# Reading the mutations in a minibinder designed against RimI

The target is ribosomal protein S18 acetylase RimI.

Target sequence: MPPTIRPAALPDLAAIEGIAKRAYAPYIARIGREPAPMLEDYSCLVLARQVWVLEEQQAIAGFVVLLDAHQALLLDNLAVHPEAQGRGHGRQLLAFAEQQAAAAGHSCVRLYTNAAMSENIALYSRHGYVETHRAVEHGLHRVYMSKPLD

Starting binder: SLEEIFAGMSEEQKRAQQKFLLSWLLSINEKLDNSSDGRYRAALERQMSNFQEVLAAFRKALGR

The predicted pose of the binder on its target:
């Protein structure tokens, strides 16, 4: 049974929230507060059709939040359950985001992440994302990255 | 900018804004669920796109 990616539905909320809490909890000490994905209202994002889940053997192993920003797709959040990490799921979700952006006619995928999340920055860099700039916004140190889809 | 407007809101104003956005989203989905007319559905999809932009600006102002 290969893993599949599908739109999230409201019954998936507990799994999505649980993955966000587990995947981002290690960053609390580094950032000095709960990372934003742990505080997110996922019900609103699911109802707005902005969340996709990766399902493996009838369990949710990860999710991605994608926002349409006209000429670009914003990869808002990508998380894999800690017990499911190391199986290529992050790469599969990232490839899905890029496929969605291309299908919608966007020229790139963009993202921003907290500067302290060095593992996320390294992951995106390995997959062809390039830092475009940094900013301090609302007291948060954000690293902006982009990948063109030529 | 819309993000700057949201960032300037009090916590009470932000809670009221969140309730308004949820109500707006539920209205769009209810109308989509109850319509089969293609032109009307296309207009609702444009309204959903507008909602998503406002939501993104609001979430970003909250540090999301």
């Amino acid at each position: 049974m290969p893993p599949t990616i599908r739109p999230a539905a409201l019954p998936d909320l507990a799994a999505i929230e649980g993955i966000a809490k587990r995947a981002y909890a290690p960053y609390i000490a580094r950032i000095g507060r709960e990372p934003a994905p742990m505080l997110e209202d996922y019900s609103c994002l699911v109802l707005a059709r902005q969340v996709w889940v990766l399902e493996e053997q009838q369990a949710i192993a990860g999710f991605v939040v994608l926002l349409d920003a006209h000429q670009a797709l914003l990869l808002d959040n990508l998380a894999v359950h800690p017990e499911a990490q190391g199986r290529g799921h992050g790469r599969q979700l990232l490839a899905f985001a890029e496929q969605q952006a291309a299908a919608a006619g966007h020229s790139c995928v963009r993202l921003y992440t907290n500067a302290a999340m060095s593992e996320n920055i390294a992951l995106y860099s390995r997959h062809g994302y390039v830092e475009t700039h940094r900013a301090v916004e609302h007291g948060l140190h954000r690293v902006y990255m982009s990948k063109p889809l030529d | 900018s819309l993000e700057e407007i949201f960032a300037g809101m009090s916590e009470e104003q932000k809670r009221a804004q969140q309730k308004f956005l949820l109500s707006w989203l539920l209205s769009i989905n209810e109308k989509l669920d109850n319509s089969s007319d293609g032109r009307y559905r296309a207009a609702l999809e444009r309204q959903m796109s507008n909602f998503q932009e406002v939501l993104a600006a609001f979430r970003k102002a909250l540090g999301r």

All structures and binding outcomes here are computational predictions, and none has been measured.

## 1. Is S36T with S49D an upgrade over the starting design?

Result: No, it's a steep downgrade in predicted binding.

The binder's S36 sits in a loop and its S49 in helix 3. Neither touches RimI consistently, so the contacts don't explain why this mutant has no reliable docked structure. The starting design remains the current lead.

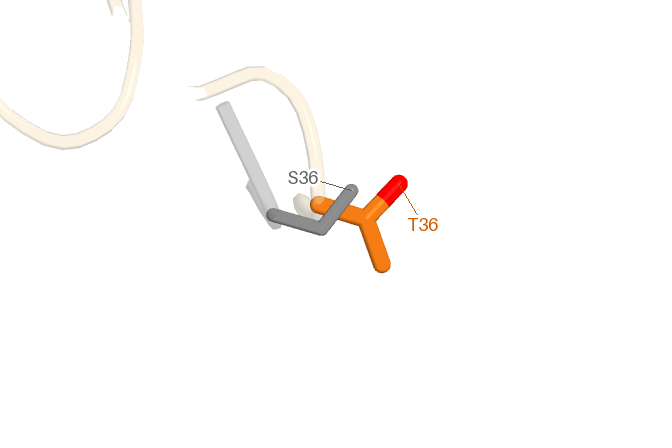
S36T, with no target residue near enough to draw; close-ups show old side chains in gray, new ones in orange and target residues in blue. Here and below, any dashes link polar atoms that lie close in one sampled model; the text goes by what most predictions agree on, which may be fewer bonds.

## 2. Is E3Q with R64N harmful or helpful?

Result: Very harmful to predicted binding, apparently.

In helix 1, E3 hydrogen-bonds to RimI's H138 but lies near the like-charged E137. At the binder's tail, R64 forms a salt bridge with RimI's E40. The mutant can't be placed with confidence, perhaps because losing arginine's charge and reach outweighs any relief from neutralizing E3.

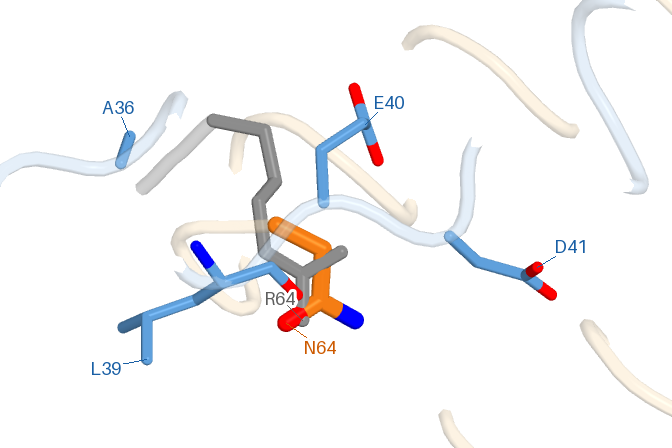
R64N overlaid on the lead's pose, near target A36, L39, E40 and D41.

## 3. Does Q52L with G63Q leave affinity intact?

Result: No, predicted affinity drops sharply.

Q52, in helix 3, hydrogen-bonds to the backbone of RimI's A48, which a leucine side chain cannot do. G63, in the tail, only grazes RimI's A36, L140 and R142, and glutamine may crowd that spot. No dependable pose emerges, and either mutation could be responsible.

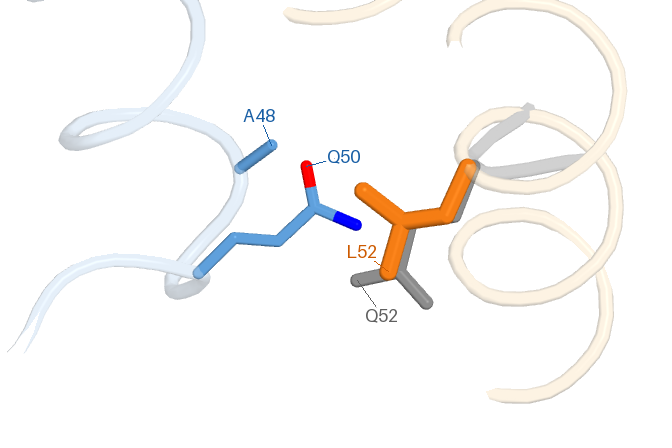
Q52L overlaid on the lead's pose, beside target A48 and Q50.

## 4. Does L55S with K60L improve on the current lead?

Result: No, it's a major predicted downgrade.

Both positions are in helix 3. L55 rests against RimI's C44, while K60 forms a salt bridge with its E137 and a hydrogen bond with its Y144. Giving up both a greasy contact and a charged one plausibly explains why the mutant finds no convincing pose.

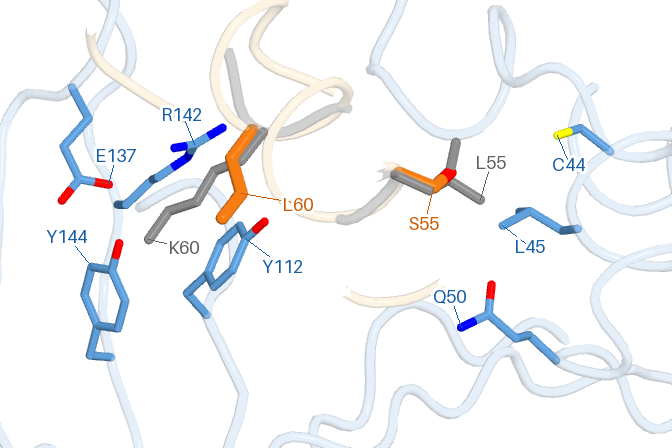
K60L and L55S overlaid on the lead's pose, with target C44, L45, Y112, E137, R142 and Y144.

## 5. Does N29L with R64M help or hurt?

Result: It appears to hurt predicted binding badly.

N29, in helix 2, hydrogen-bonds to the backbone of RimI's L47. Leucine has no polar group for that job, and methionine at 64 is long but lacks a charge to pair with RimI's E40. The mutant's placement is uncertain.

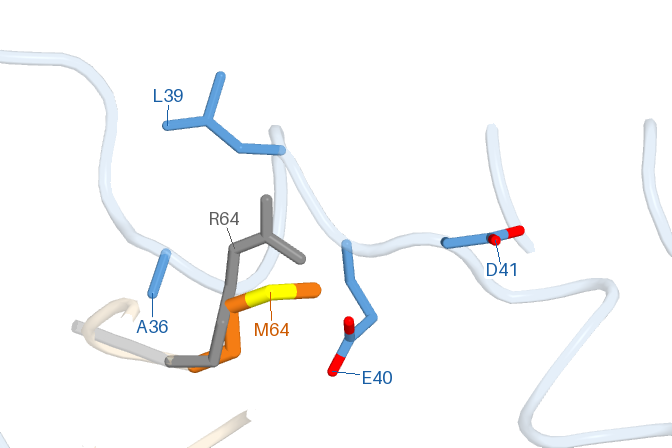
R64M overlaid on the lead's pose, near target A36, L39, E40 and D41.

## 6. Does affinity survive G63E with R64Q?

Result: No, modelled affinity falls a long way.

The binder's tail trades a flexible glycine and a positive arginine for an acid and a neutral amide. That seems a poor match for a surface carrying RimI's E40 and E137, though there is no trustworthy pose to check.

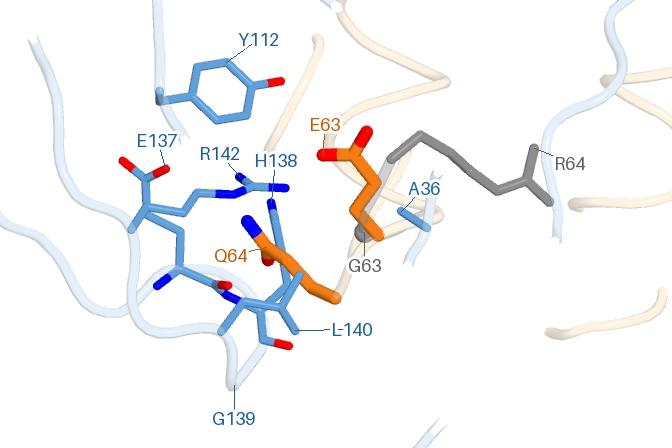
R64Q and G63E overlaid on the lead's pose, with target A36, Y112, E137, H138 and R142.

## 7. Is A56E with R64Y a step up?

Result: No, it's a big step down in predicted binding.

A56, in helix 3, just brushes RimI's hydrophobic L67, an unlikely home for a larger, charged glutamate. Tyrosine at 64 also forfeits the salt bridge to RimI's E40. The model cannot dock the combination reliably.

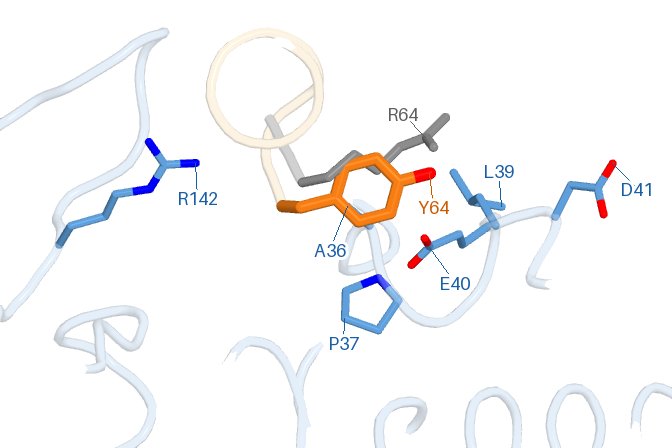
R64Y near target A36, P37, L39, E40, D41 and R142.

## 8. Is Q52H with K60H helpful or harmful?

Result: Strongly harmful, the prediction suggests.

Histidine can hydrogen-bond, but it is stiffer than either residue it replaces and mostly uncharged. It may serve poorly for Q52's bond to the target's A48 backbone or K60's salt bridge to the target's E137. The pose is too uncertain to tell.

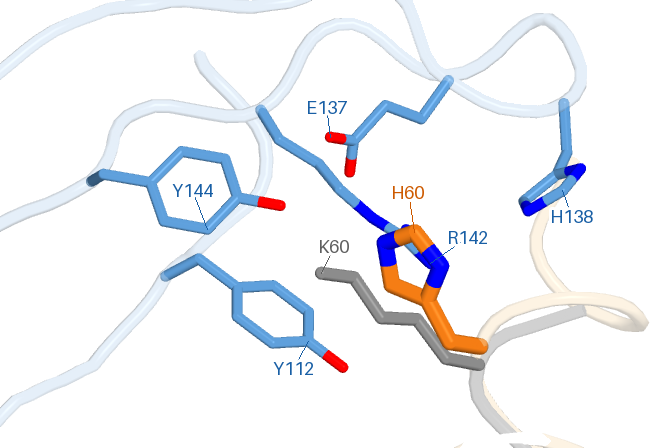
K60H overlaid on the lead's pose, among target Y112, E137, H138, R142 and Y144.

## 9. Does E3H with K60H preserve affinity?

Result: No, computed affinity drops steeply.

This time there is a pose to inspect. H60 still lies against RimI's Y112 and R142, but the salt bridge to E137 becomes a hydrogen bond, and H3 lets go of RimI's H138. The binder shifts, taking its L25 off the target's C44 and L47 and bringing its L22 onto C44 and L45. Those new contacts apparently don't compensate.

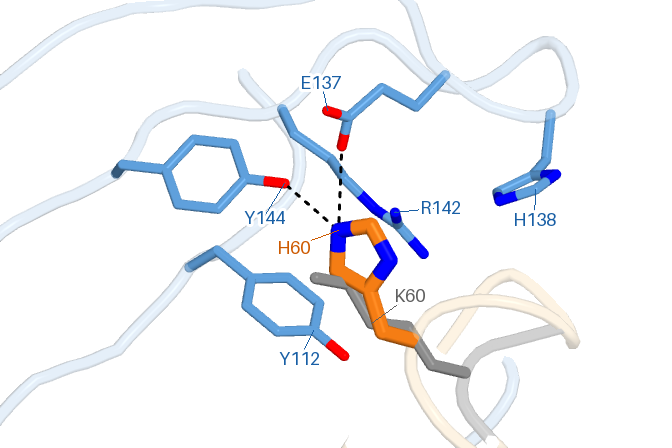
K60H among target Y112, E137, H138, R142 and Y144.

## 10. Is M48Y with R59K an upgrade over the current lead?

Result: No, it's predicted to be a severe downgrade.

In helix 3, M48 skims RimI's L47, A48 and R49, while R59 forms salt bridges with its E40 and D76. Lysine keeps the charge but lacks arginine's broad, forked tip, which may be needed to span those acids. Tyrosine's bulk could also matter, and no clear pose settles it.

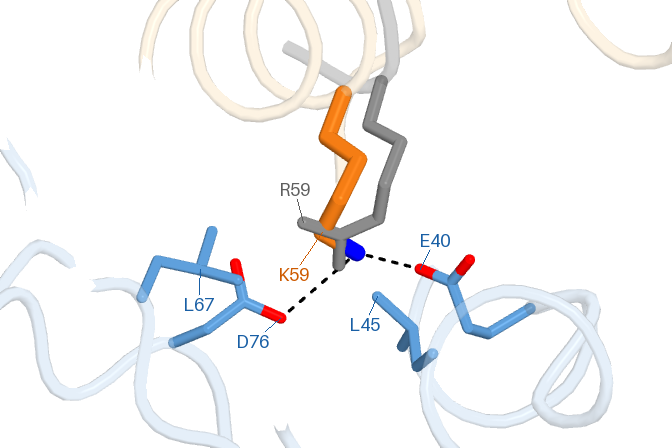
R59K with target E40, L45, L67 and D76.

## 11. Is E3D with A61L harmful or helpful?

Result: Very harmful in the model, apparently.

The shorter D3 no longer holds RimI's H138, and L61, in helix 3, only grazes that histidine, as alanine did. The binder moves, and its L25 leaves the target's C44, L47 and A48. The extra bulk at 61 seems to buy nothing.

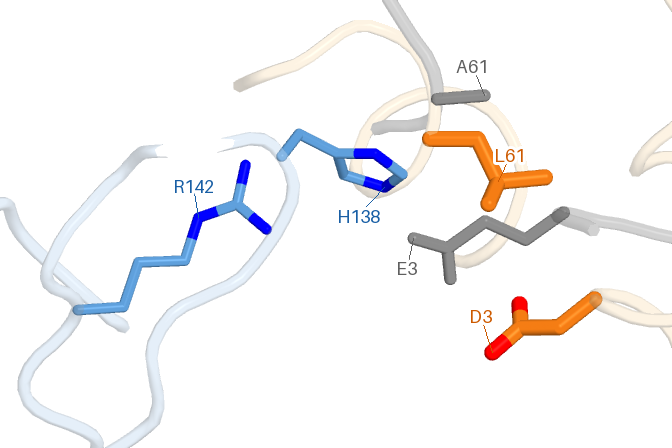
E3D and A61L near target H138 and R142.

## 12. Does F51H with R59K leave affinity intact?

Result: No, expected affinity is far lower.

F51, in helix 3, lightly touches RimI's C44 and A48, and histidine makes that ring more polar. As in mutant 10, no reliable pose emerges. The shared R59K is a natural suspect, although it is never tested alone.

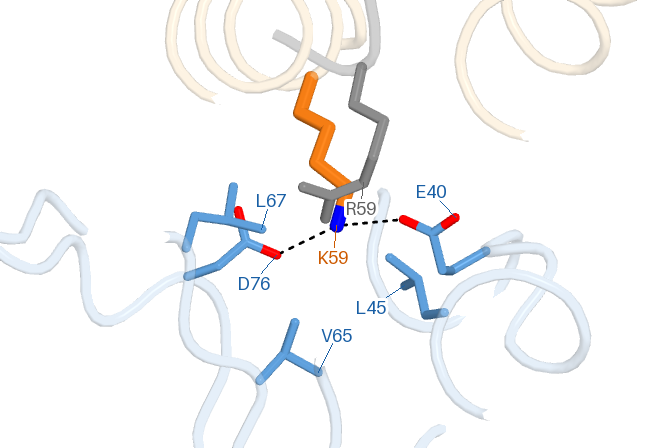
R59K with target E40, L45, V65, L67 and D76.

## 13. Does L22V with N50D improve on the current lead?

Result: Yes, it's a large upgrade in predicted binding.

In helix 2, L22 only skims RimI's L47, while the smaller V22 lightly touches S43, C44 and L47. Position 50, in helix 3, has no lasting target contact before or after.

Elsewhere, the binder's Q18, L26 and M48 settle against the target's D41, L47 and A48, respectively. The binder's E3 leaves H138 and its like-charged neighbor E137. Valine may let the helices seat more snugly, but the credit belongs to the pair, and both mutations carry forward.

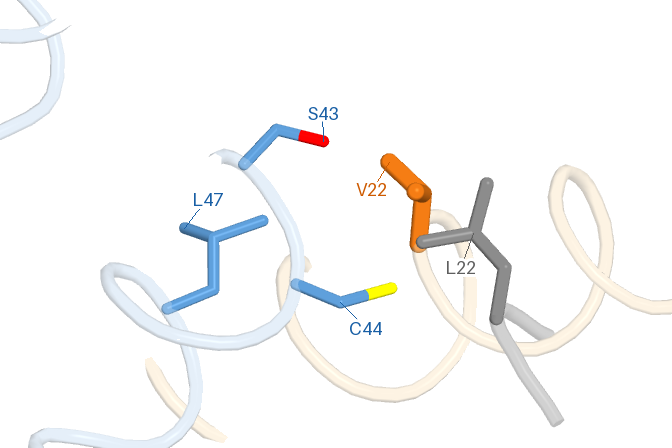
L22V beside target S43, C44 and L47.

## 14. Does Q47D with S49D help or hurt?

Result: It seems to hurt predicted binding a great deal.

Neither helix 3 position holds a steady contact with RimI, so the interface doesn't explain the loss of a dependable pose. Aspartate is a weak helix former, and clustering it beside the binder's D50 might strain the helix.

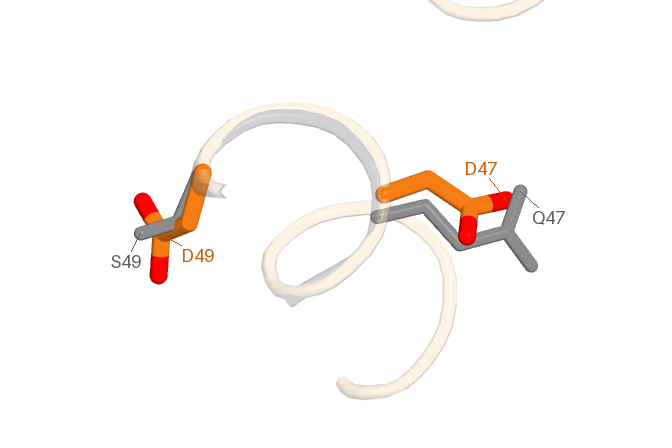
Q47D and S49D overlaid on the lead's pose, with no target residue near enough to draw.

## 15. Does affinity hold up with L21H and R64K?

Result: No, predicted affinity falls sharply.

In helix 2, H21 loses leucine's faint touch on RimI's C44. In the current lead, R64 lies against the target's L39 and E40 and hydrogen-bonds to the L39 backbone, but K64 moves to D76 and Y112. The pose shifts, and the binder's Q18 loses the target's D41. Positive charge alone may not be enough at 64.

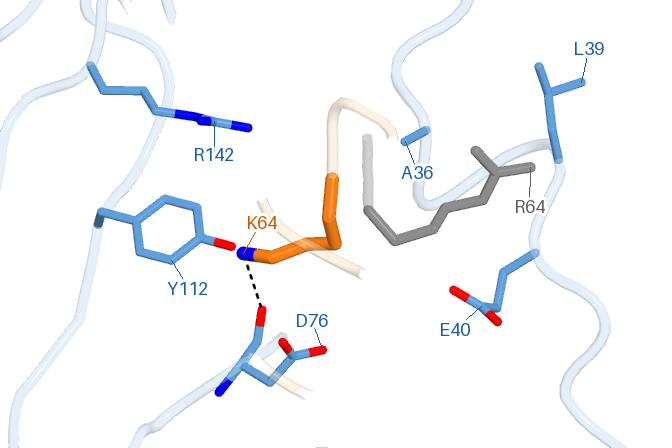
R64K among target A36, L39, E40, D76, Y112 and R142.

## 16. Is N29G with R64A an upgrade?

Result: No, it's a heavy downgrade in computed binding.

Both side chains are pared away, so N29's hydrogen bond to the target's L47 backbone and R64's to the L39 backbone are no longer possible. Losing these anchors may be why the binder has no well-defined pose.

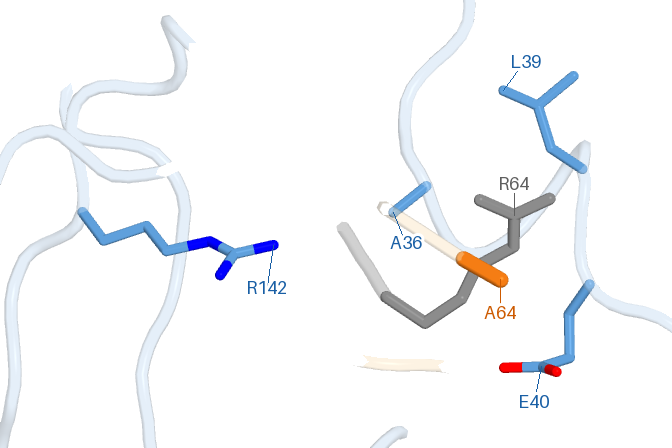
R64A overlaid on the lead's pose, near target A36, L39, E40 and R142.

## 17. Is L25F with R64Y helpful or harmful?

Result: Very harmful to modelled binding, apparently.

L25, in helix 2, nestles against RimI's C44, L47 and A48, whereas the larger F25 sits on A48 and R49. Y64 touches the target's A36 and E40 but loses the bond to L39. The binder shifts, its Q18 and L26 lose their contacts, and its E3 returns beside RimI's E137. Either ring could be forcing the move.

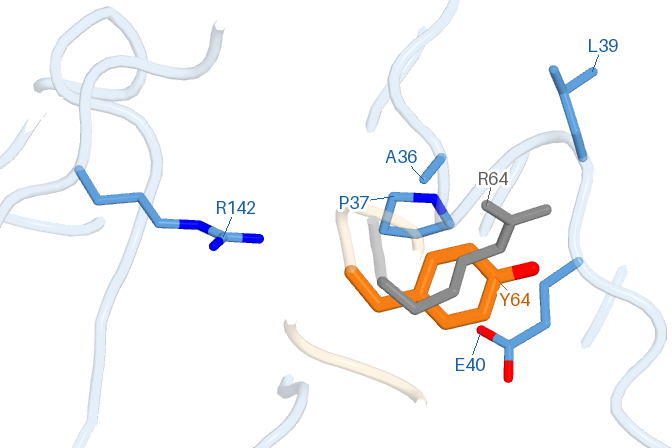
R64Y near target A36, P37, L39, E40 and R142.

## 18. Does L25G with S49D leave affinity intact?

Result: No, predicted affinity actually increases.

G25 gives up leucine's packing and only brushes RimI's L47, while D49 makes no steady contact. However, the binder's F51 now presses against the target's L47 and A48, so removing the leucine may make room for that ring. S49D also appears in mutants 1 and 14, which fare badly, so its effect remains unclear. Both mutations join the current lead.

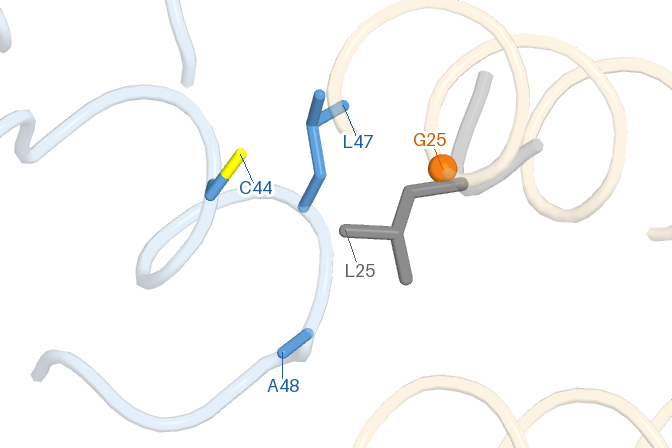
L25G beside target C44, L47 and A48.

## 19. Is S36T with Y40E an upgrade over the current lead?

Result: Yes, it's an upgrade in predicted binding.

Neither loop position 36 nor helix 3 position 40 steadily touches RimI, before or after, so contacts don't account for the gain. An effect on the binder's own fold is possible. Both mutations are kept.

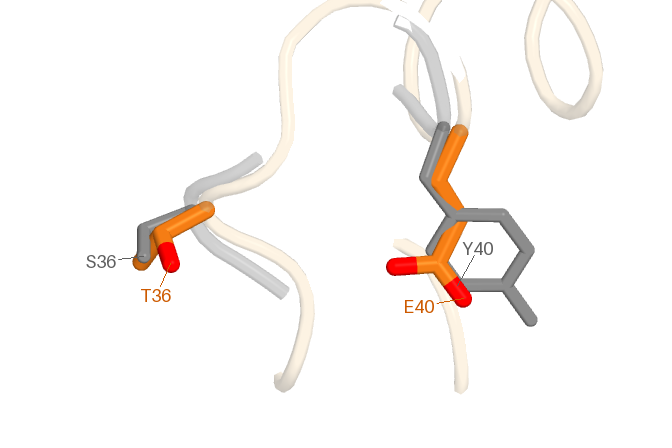
S36T and Y40E, with no target residue near enough to draw.

## What does RimI want from a binder?

Mutant 19 is the best design overall, with a confidently modelled interface and far better predicted binding than the start. It carries L22V, L25G, S36T, Y40E, S49D and N50D.

Final binder: SLEEIFAGMSEEQKRAQQKFLVSWGLSINEKLDNSTDGRERAALERQMDDFQEVLAAFRKALGR

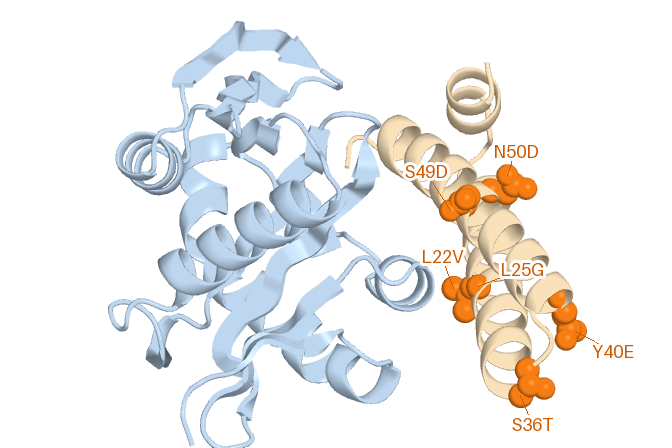
The final complex, with the target in pale blue, the binder in pale orange and side chains that differ from the start as orange spheres.

The predictions favor hydrophobic side chains over RimI's C44, L45, L47 and A48, supplied by the binder's V22, L26, M48, F51 and L55. Fit seems to matter more than bulk, since the gains include smaller residues at 22 and 25.

Around that patch they favor polar partners. The binder's Q18 hydrogen-bonds to RimI's D41, and its N29 and Q52 to the backbone of L47 and A48. The binder's E45 pairs with RimI's R49, its R59 bridges E40 and D76, and its R64 holds L39 and E40. The backbone at binder positions 60, 63 and 64 adds hydrogen bonds to the target's H138, R142 and Y112.

The predictions argue against replacing R59 or R64, even with lysine, and against changing N29, Q52 or K60 or enlarging G63. Every mutant doing so fares much worse. Because mutations always come in pairs, though, the case for any single position remains an inference.